# Fitting a nanobody to a dehalogenase surface

How can one binder satisfy charged side chains, exposed backbone and greasy patches all at once? That is the problem posed by this largely helical site on 2-haloalkanoic acid dehalogenase from Paenibacillus. Covering nonpolar groups is generally favorable, whereas burying polar ones is costly unless new partners replace their water. Every structure and binding verdict here comes from a computed model, not a measurement.

Target: MLIDQAKEVVTVLRKKYKTGLITNGKTNIQYGKIDQIGMRNDFDIIIVSEEAGVKKPDPSIFEMACTALDVRSEECIYIGDHPMNDIEGAFRAGMETIWMQANQPWQDGLTAKPLHTIDQLSKLKELL

Starting nanobody: EVQLVESGGGLVQAGGSLRLSCVASGITISKNLMAWYRQPPGNERDWVATIFGDMLNYADSVKGRFTVSRDNAKNTLYLQMNSLEPEDTATYYCWDNTSQIWGQGTLVTVSS

A model of the two together, with the target as the first chain:
């Protein structure tokens, strides 16, 4: 269900956008998860923090993704559920953001202003 | 066919130096995110170092002793290992993010 929704959303968005995935974790574990859901080939770039040697929210990892996609950070929208690692991190790197509300509460002191806050991925097809 | 072939491993005494090579074929690596990993005997594969363009990152355990570099003319990634310790004993692997492949590995044994 959620896996099917994510793949369908990415498939639709790839018709209009370059797509990337940034994930914190160990290379073998994260690529294993990506392979289990069958999405290894659905992104133009995948960056795992271990292989990068730097992790979210450090702006360097977002900049690596932009360089790999040959885009400027100002041209990018980052979607994530973690207020600090995803949203504040991407915002500090110069991207626009969409916060996917899940089980992570918004944290005090963050400066990011997401363009949208959503509770299901399918909303991206309407917003983008 | 894209291939990564590691070489340069061997037996070396503690305190010594060794340079590993990873020759890429079927792909140009000049700006790729590439990494060295190592797998100590009986253990999981651990990250060692990454190069992406001019960015270089190292695991804390190897900082100051290991240097990753790239020779674009030879399409080859290097790992210079200095001040080797017995704990550096492992099979060393090259990873290329663009092609999503590993090399076959080269064994480094550091004796006391």
């Amino acid at each position: 269900m959620l896996i099917d929704q994510a793949k369908e959303v990415v498939t639709v968005l790839r018709k209009k956008y370059k797509t990337g995935l940034i994930t914190n974790g160990k290379t073998n574990i994260q690529y294993g998860k990506i392979d289990q859901i069958g999405m290894r080939n659905d992104f133009d770039i995948i960056i795992v923090s271990e292989e990068a040697g730097v992790k979210k929210p450090d702006p360097s990892i977002f900049e690596m993704a932009c360089t790999a996609l040959d885009v400027r950070s100002e041209e990018c929208i980052y979607i994530g559920d973690h207020p600090m690692n995803d949203i504040e991190g991407a915002f500090r790197a110069g991207m626009e953001t969409i916060w996917m509300q899940a089980n992570q509460p918004w944290q005090d002191g963050l400066t990011a202003k997401p363009l949208h806050t959503i509770d299901q991925l399918s909303k991206l097809k309407e917003l983008l | 066919e894209v291939q990564l072939v590691e070489s340069g491993g061997g037996l070396v005494q503690a305190g010594g130096s060794l340079r590993l090579s990873c020759v890429a074929s079927g792909i140009t690596i000049s700006k790729n995110l590439m990494a060295w990993y190592r797998q100590p005997p009986g253990n999981e594969r651990d990250w060692v170092a990454t190069i992406f363009g001019d960015m270089l990152n190292y695991a804390d355990s190897v900082k100051g002793r290991f240097t990753v570099s790239r020779d674009n003319a030879k399409n080859t990634l290097y790992l210079q290992m200095n001040s080797l310790e017995p704990e550096d004993t492992a099979t060393y692997y090259c990873w290329d993010n663009t092609s999503q492949i590993w090399g076959q590995g080269t064994l480094v044994t550091v004796s006391s």

Numbering is sequential along each chain, not by antibody convention. Each round makes substitutions in the parent, the best nanobody so far.

## Round 1: T50I

Problem: True or false: T50I weakens predicted binding.

Solution: True, greatly, so the parent stays. In CDR2, T50 hydrogen-bonds to the backbone of target E51 and touches target A52. With isoleucine, no reliable complex emerges, plausibly because the hydroxyl that makes this bond is gone.

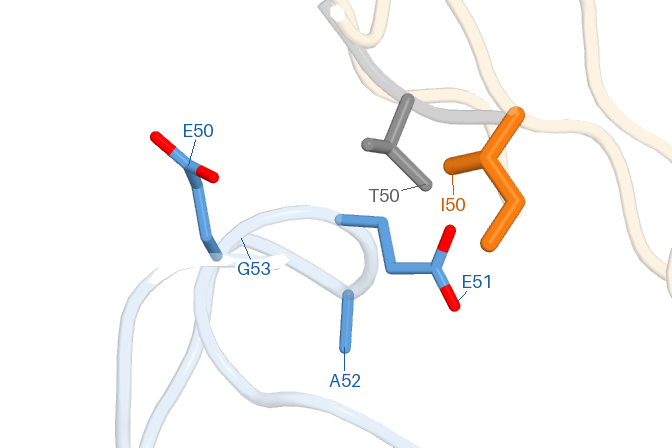
T50I beside target E51 and A52, with the old side chain gray, the new orange and target residues blue. In every panel, a dashed line is a polar contact in that particular model; the text follows the consensus of the predictions, so the two can differ.

## Round 2: M55Y+W95K+Q100M

Problem: Is M55Y+W95K+Q100M tolerated without loss of predicted affinity?

Solution: No, the loss is large. Binder M55 rests against target M64, while CDR3's W95 hydrogen-bonds to target E51, and Q100 to target Y31 and R40. The variant cannot be placed confidently, and no single substitution can be blamed.

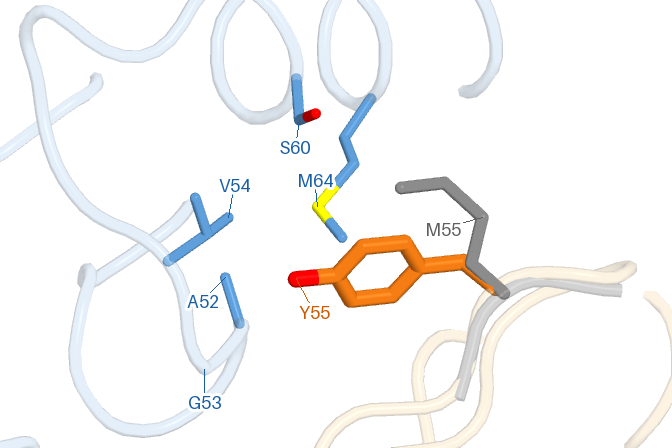
M55Y overlaid on the parent's pose, near target V54, S60 and M64.

## Round 3: T50N+F52V+N97V

Problem: Gain, loss or no change from T50N+F52V+N97V?

Solution: A large predicted loss, with no dependable pose. Besides altering T50, this shrinks F52, which covers target M64, T67 and A68. Valine also cannot reproduce N97's side-chain hydrogen bonding to target Y31, E51 and the I46 backbone. Any of these could matter.

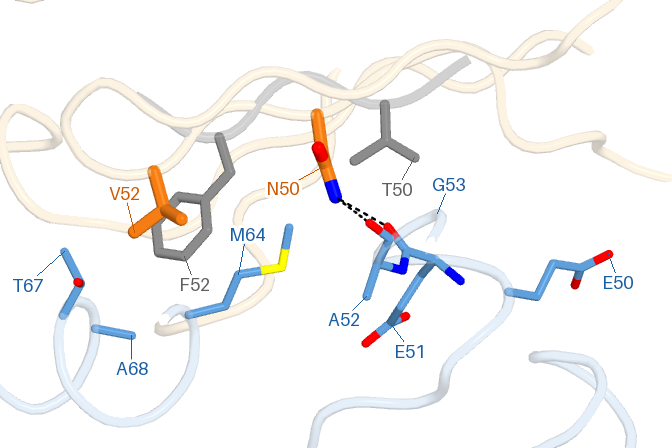
T50N and F52V near target E51, M64, T67 and A68.

## Round 4: L33R+F52S+Q100F

Problem: True or false: with L33R+F52S+Q100F, modelled binding falls below the parent's.

Solution: True, far below, and the pose is uncertain. CDR1's L33, lying against target E51 and A52, becomes charged, F52 loses its ring, and Q100 loses its amide. Both packing and hydrogen bonding may suffer.

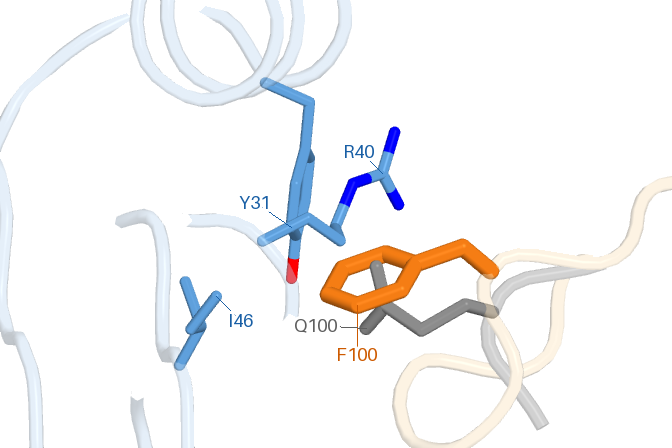
Q100F overlaid on the parent's pose, near target Y31, R40 and I46.

## Round 5: K31R+F52L+G53K

Problem: Does predicted affinity hold with K31R+F52L+G53K?

Solution: Yes, it improves greatly, and this becomes the parent. Binder K31 and G53 have no steady contacts, but R31 forms a salt bridge with target D70, and K53 leans on target T67. L52 still covers target M64 and T67. The added contacts probably help, though no substitution is tested alone.

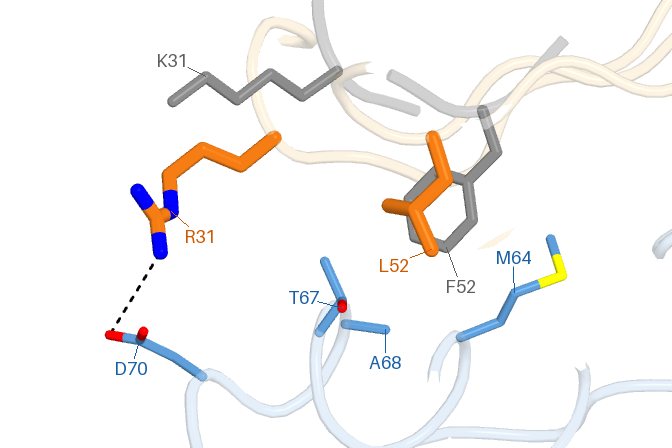
F52L and K31R with target M64, T67, A68 and D70.

## Round 6: R31P+L52R+M55L

Problem: Gain, loss or no change from R31P+L52R+M55L?

Solution: A large computed loss, leaving no trustworthy pose. Proline cannot keep the salt bridge to target D70, while the other substitutions put a charge and a branched side chain where the binder meets target M64 and T67. Each is a plausible cause.

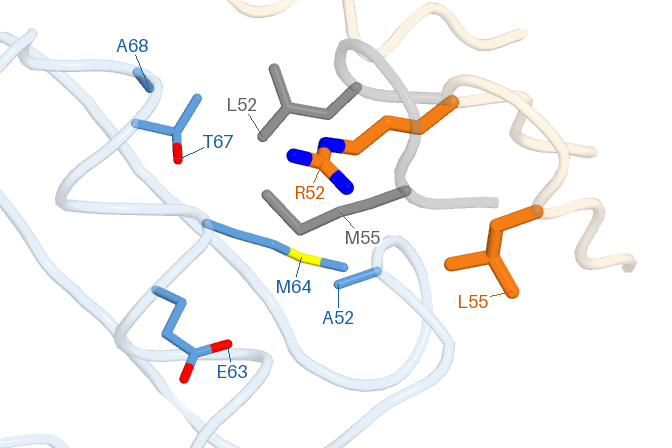
L52R and M55L near target E63, M64 and T67.

## Round 7: R31D+L33I

Problem: True or false: R31D+L33I lowers expected affinity.

Solution: True, and the parent stays. I33 keeps leucine's contact with target I47 and adds target M64, but D31 has no steady partner. Losing the salt bridge to target D70, and perhaps repelling it, probably outweighs the added packing.

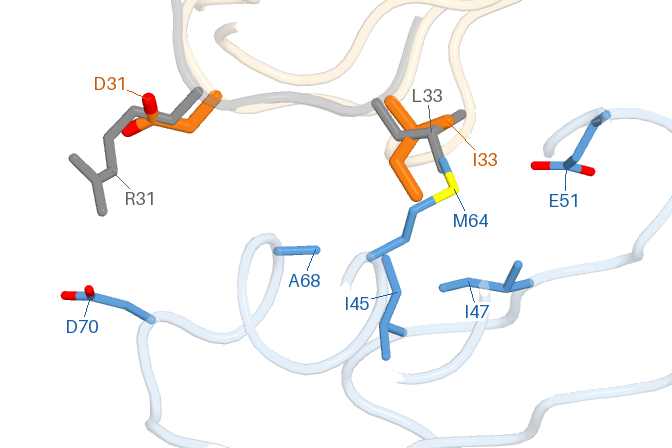
L33I and R31D with target I47, M64 and D70.

## Round 8: L52V+N97Y

Problem: Is L52V+N97Y tolerated?

Solution: No, predicted affinity drops steeply and no convincing complex forms. Valine shortens the binder's reach toward target M64 and T67. Tyrosine may be too bulky where N97 bonds to target Y31, E51 and I46.

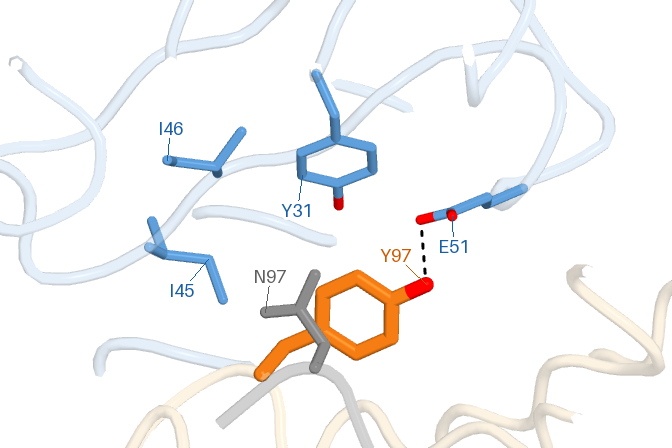
N97Y among target Y31, I45, I46 and E51.

## Round 9: R31V+Q100N

Problem: Gain, loss or no change from R31V+Q100N?

Solution: A large predicted loss. V31 gives up the bridge to target D70, and the shorter N100 keeps target R40 but loses target Y31. Binder W95 also trades its hydrogen bond with target E51 for simple packing. Together these suggest weaker polar anchoring.

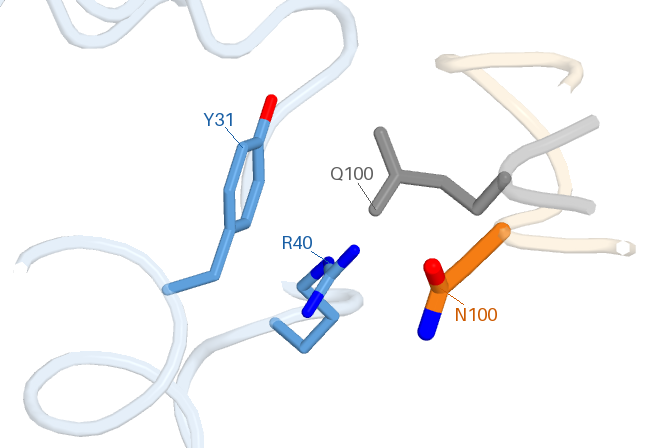
Q100N beside target Y31 and R40.

## Round 10: K53I

Problem: True or false: K53I weakens modelled binding.

Solution: False; it improves, and K53I is carried forward. Both side chains touch target T67, and binder W47 loses its packing against target E51, so the contacts alone do not explain the gain. Isoleucine may suit threonine's methyl group better than charged lysine does.

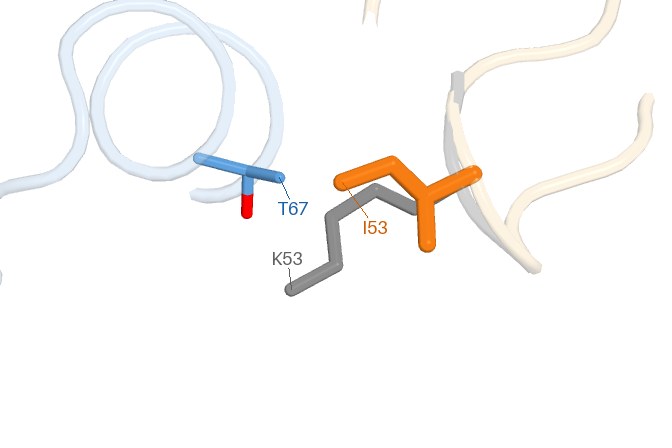
K53I beside target T67.

## Round 11: L56I

Problem: Is L56I tolerated without loss of predicted affinity?

Solution: No, it falls. Neither side chain at this CDR2 position steadily touches the target. Binder T50 slips off target A52, while framework Y37, E44 and W47 gain contacts with target T27, N28 and E51, respectively. The effect seems indirect, and its cause is unclear.

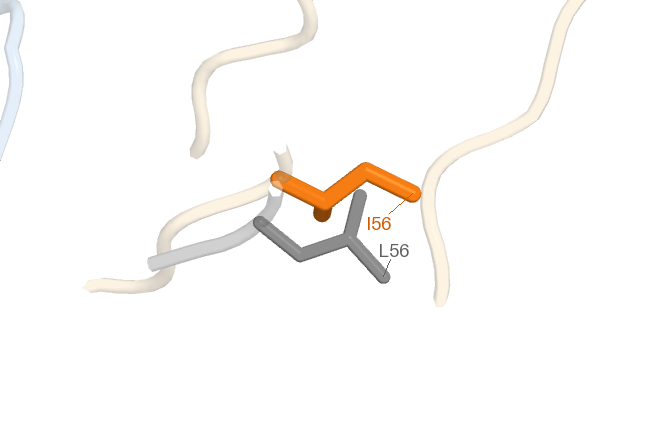
L56I, with no target residue close enough to draw.

## Round 12: L33M

Problem: Gain, loss or no change from L33M?

Solution: Essentially no predicted change, so the parent stays. Flexible methionine keeps leucine's contacts with target I47 and E51 and adds target A52 and M64, while binder T50 loses target A52. Touching more residues need not mean a better fit.

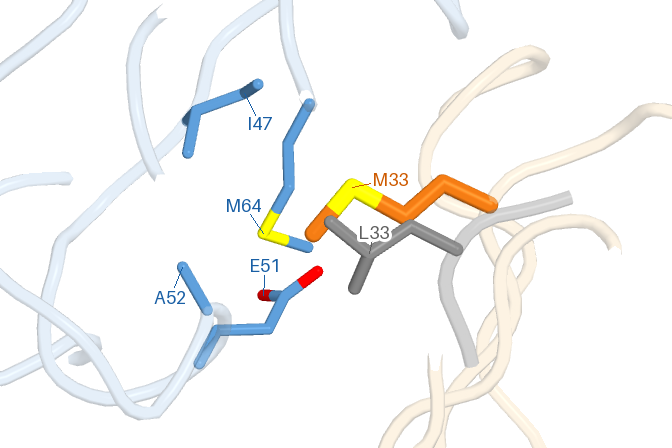
L33M among target I47, E51, A52 and M64.

## Round 13: L33M+T98Q

Problem: True or false: L33M+T98Q reduces computed affinity.

Solution: False; it is about equal, and the parent remains. M33 exchanges target I47 for target A52 and M64. In CDR3, neither T98 nor Q98 finds a steady partner.

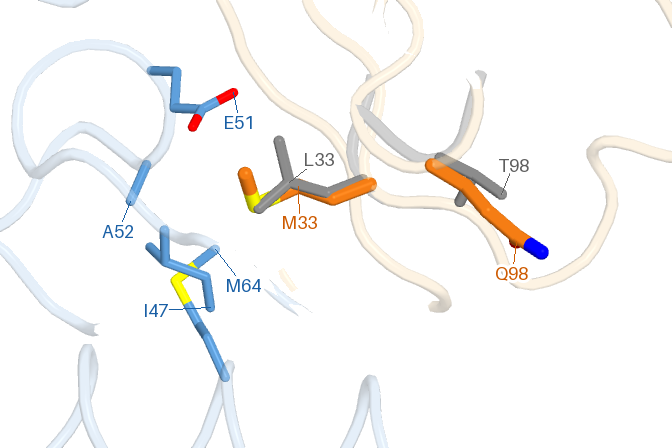
L33M and T98Q, with target I47, E51, A52 and M64.

## Round 14: L33M+L56I

Problem: Is L33M+L56I tolerated?

Solution: Yes, predicted affinity even improves, making this the parent. M33 lies against target I47 and M64, leaving target E51, which gains packing from binder A35 and a hydrogen bond from binder Y37. I56 still has no steady contact. Neither substitution helps alone, so they appear to cooperate, perhaps by reseating the binder.

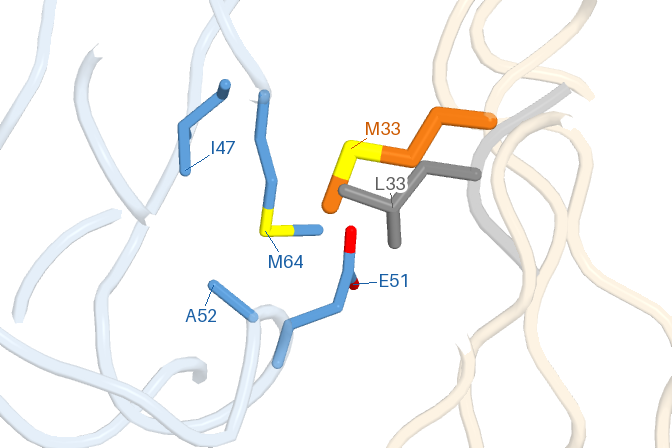
L33M near target I47, E51, A52 and M64.

## Round 15: I53K+T98Q

Problem: Gain, loss or no change from I53K+T98Q?

Solution: A large modelled loss. K53 still meets target T67, but Q98 loses threonine's faint touch on target I45. Target E51 loses its packing with binder A35 and its bond to binder Y37. Rounds 10 and 13 make lysine the likelier cause, without proving it.

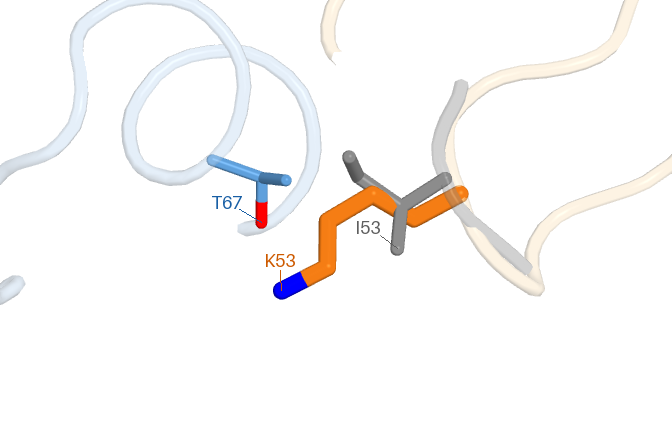
I53K beside target T67.

## Round 16: A35N+Q100M

Problem: True or false: A35N+Q100M weakens predicted binding.

Solution: True, markedly. Binder A35 sits against target E51, which the larger N35 only grazes. M100 settles on target I45 and I46, abandoning glutamine's hydrogen bonds to target Y31 and R40. The new packing apparently cannot offset the combined losses.

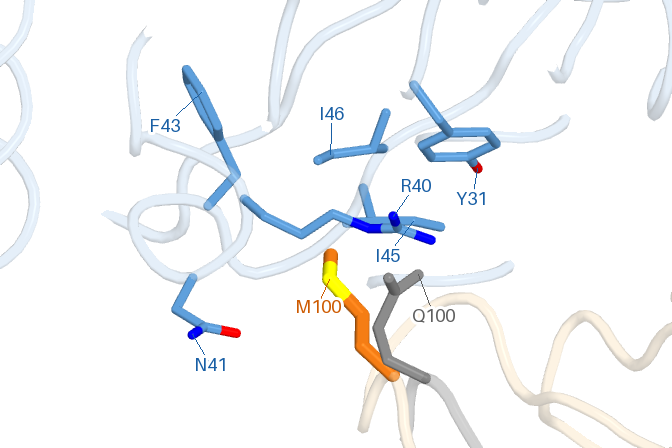
Q100M near target Y31, R40, I45 and I46.

## Round 17: T28N

Problem: Is T28N tolerated?

Solution: Yes, with expected affinity about unchanged, and the parent stays. This CDR1 position has no steady target contact either way, so a polar swap plausibly matters little.

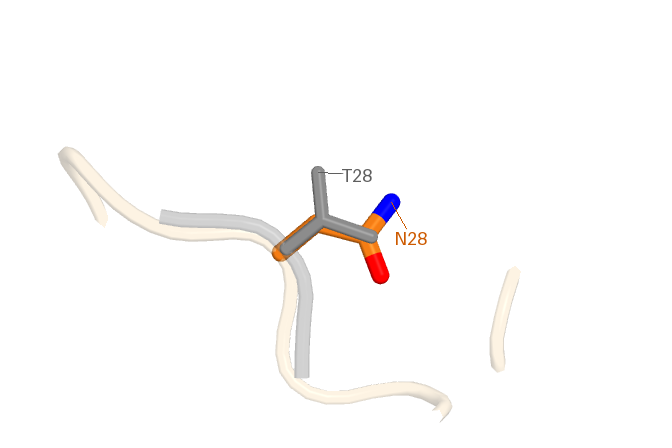
Binder T28N, with no target residue close enough to draw.

## Round 18: T98Q+S99N

Problem: Gain, loss or no change from T98Q+S99N?

Solution: No appreciable predicted change, so neither is kept. Where T98 only brushes target I45, Q98 rests against it and hydrogen-bonds to the backbone of target A68. Binder position 99 stays unengaged. The new bond may merely replace one to water.

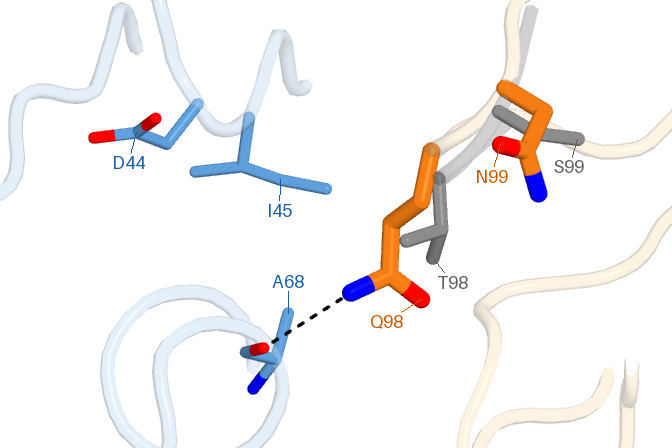
T98Q and S99N near target D44, I45 and A68.

## What this target wants

The best design comes from round 14. It carries K31R+L33M+F52L+G53I+L56I, has a confidently modelled interface, and is predicted to bind far better than the start.

Final nanobody: EVQLVESGGGLVQAGGSLRLSCVASGITISRNMMAWYRQPPGNERDWVATILIDMINYADSVKGRFTVSRDNAKNTLYLQMNSLEPEDTATYYCWDNTSQIWGQGTLVTVSS

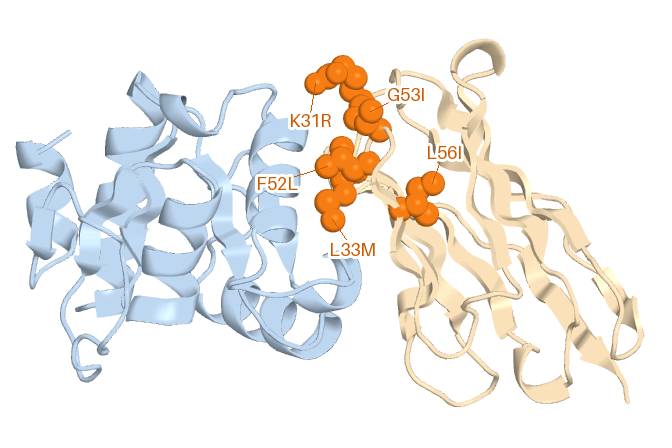
The final complex, with the target pale blue, the binder pale orange and substituted side chains as orange spheres.

The predictions favor arginine at binder position 31, facing target D70, and nonpolar M33, L52, I53 and M55 across target I47, M64 and T67. M33 helps only alongside I56, which seems to act indirectly.

They also favor keeping the binder's polar network: T50 on the backbone of target E51, Y37, W95 and N97 bonding to that glutamate with small A35 beside it, and Q100 reaching target Y31 and R40. Of these, only T50 is tested alone.

Binder positions 28, 98 and 99 appear more forgiving. The models argue against removing the salt bridge, putting charge on the nonpolar patch, or replacing hydrogen-bonding side chains with greasy ones.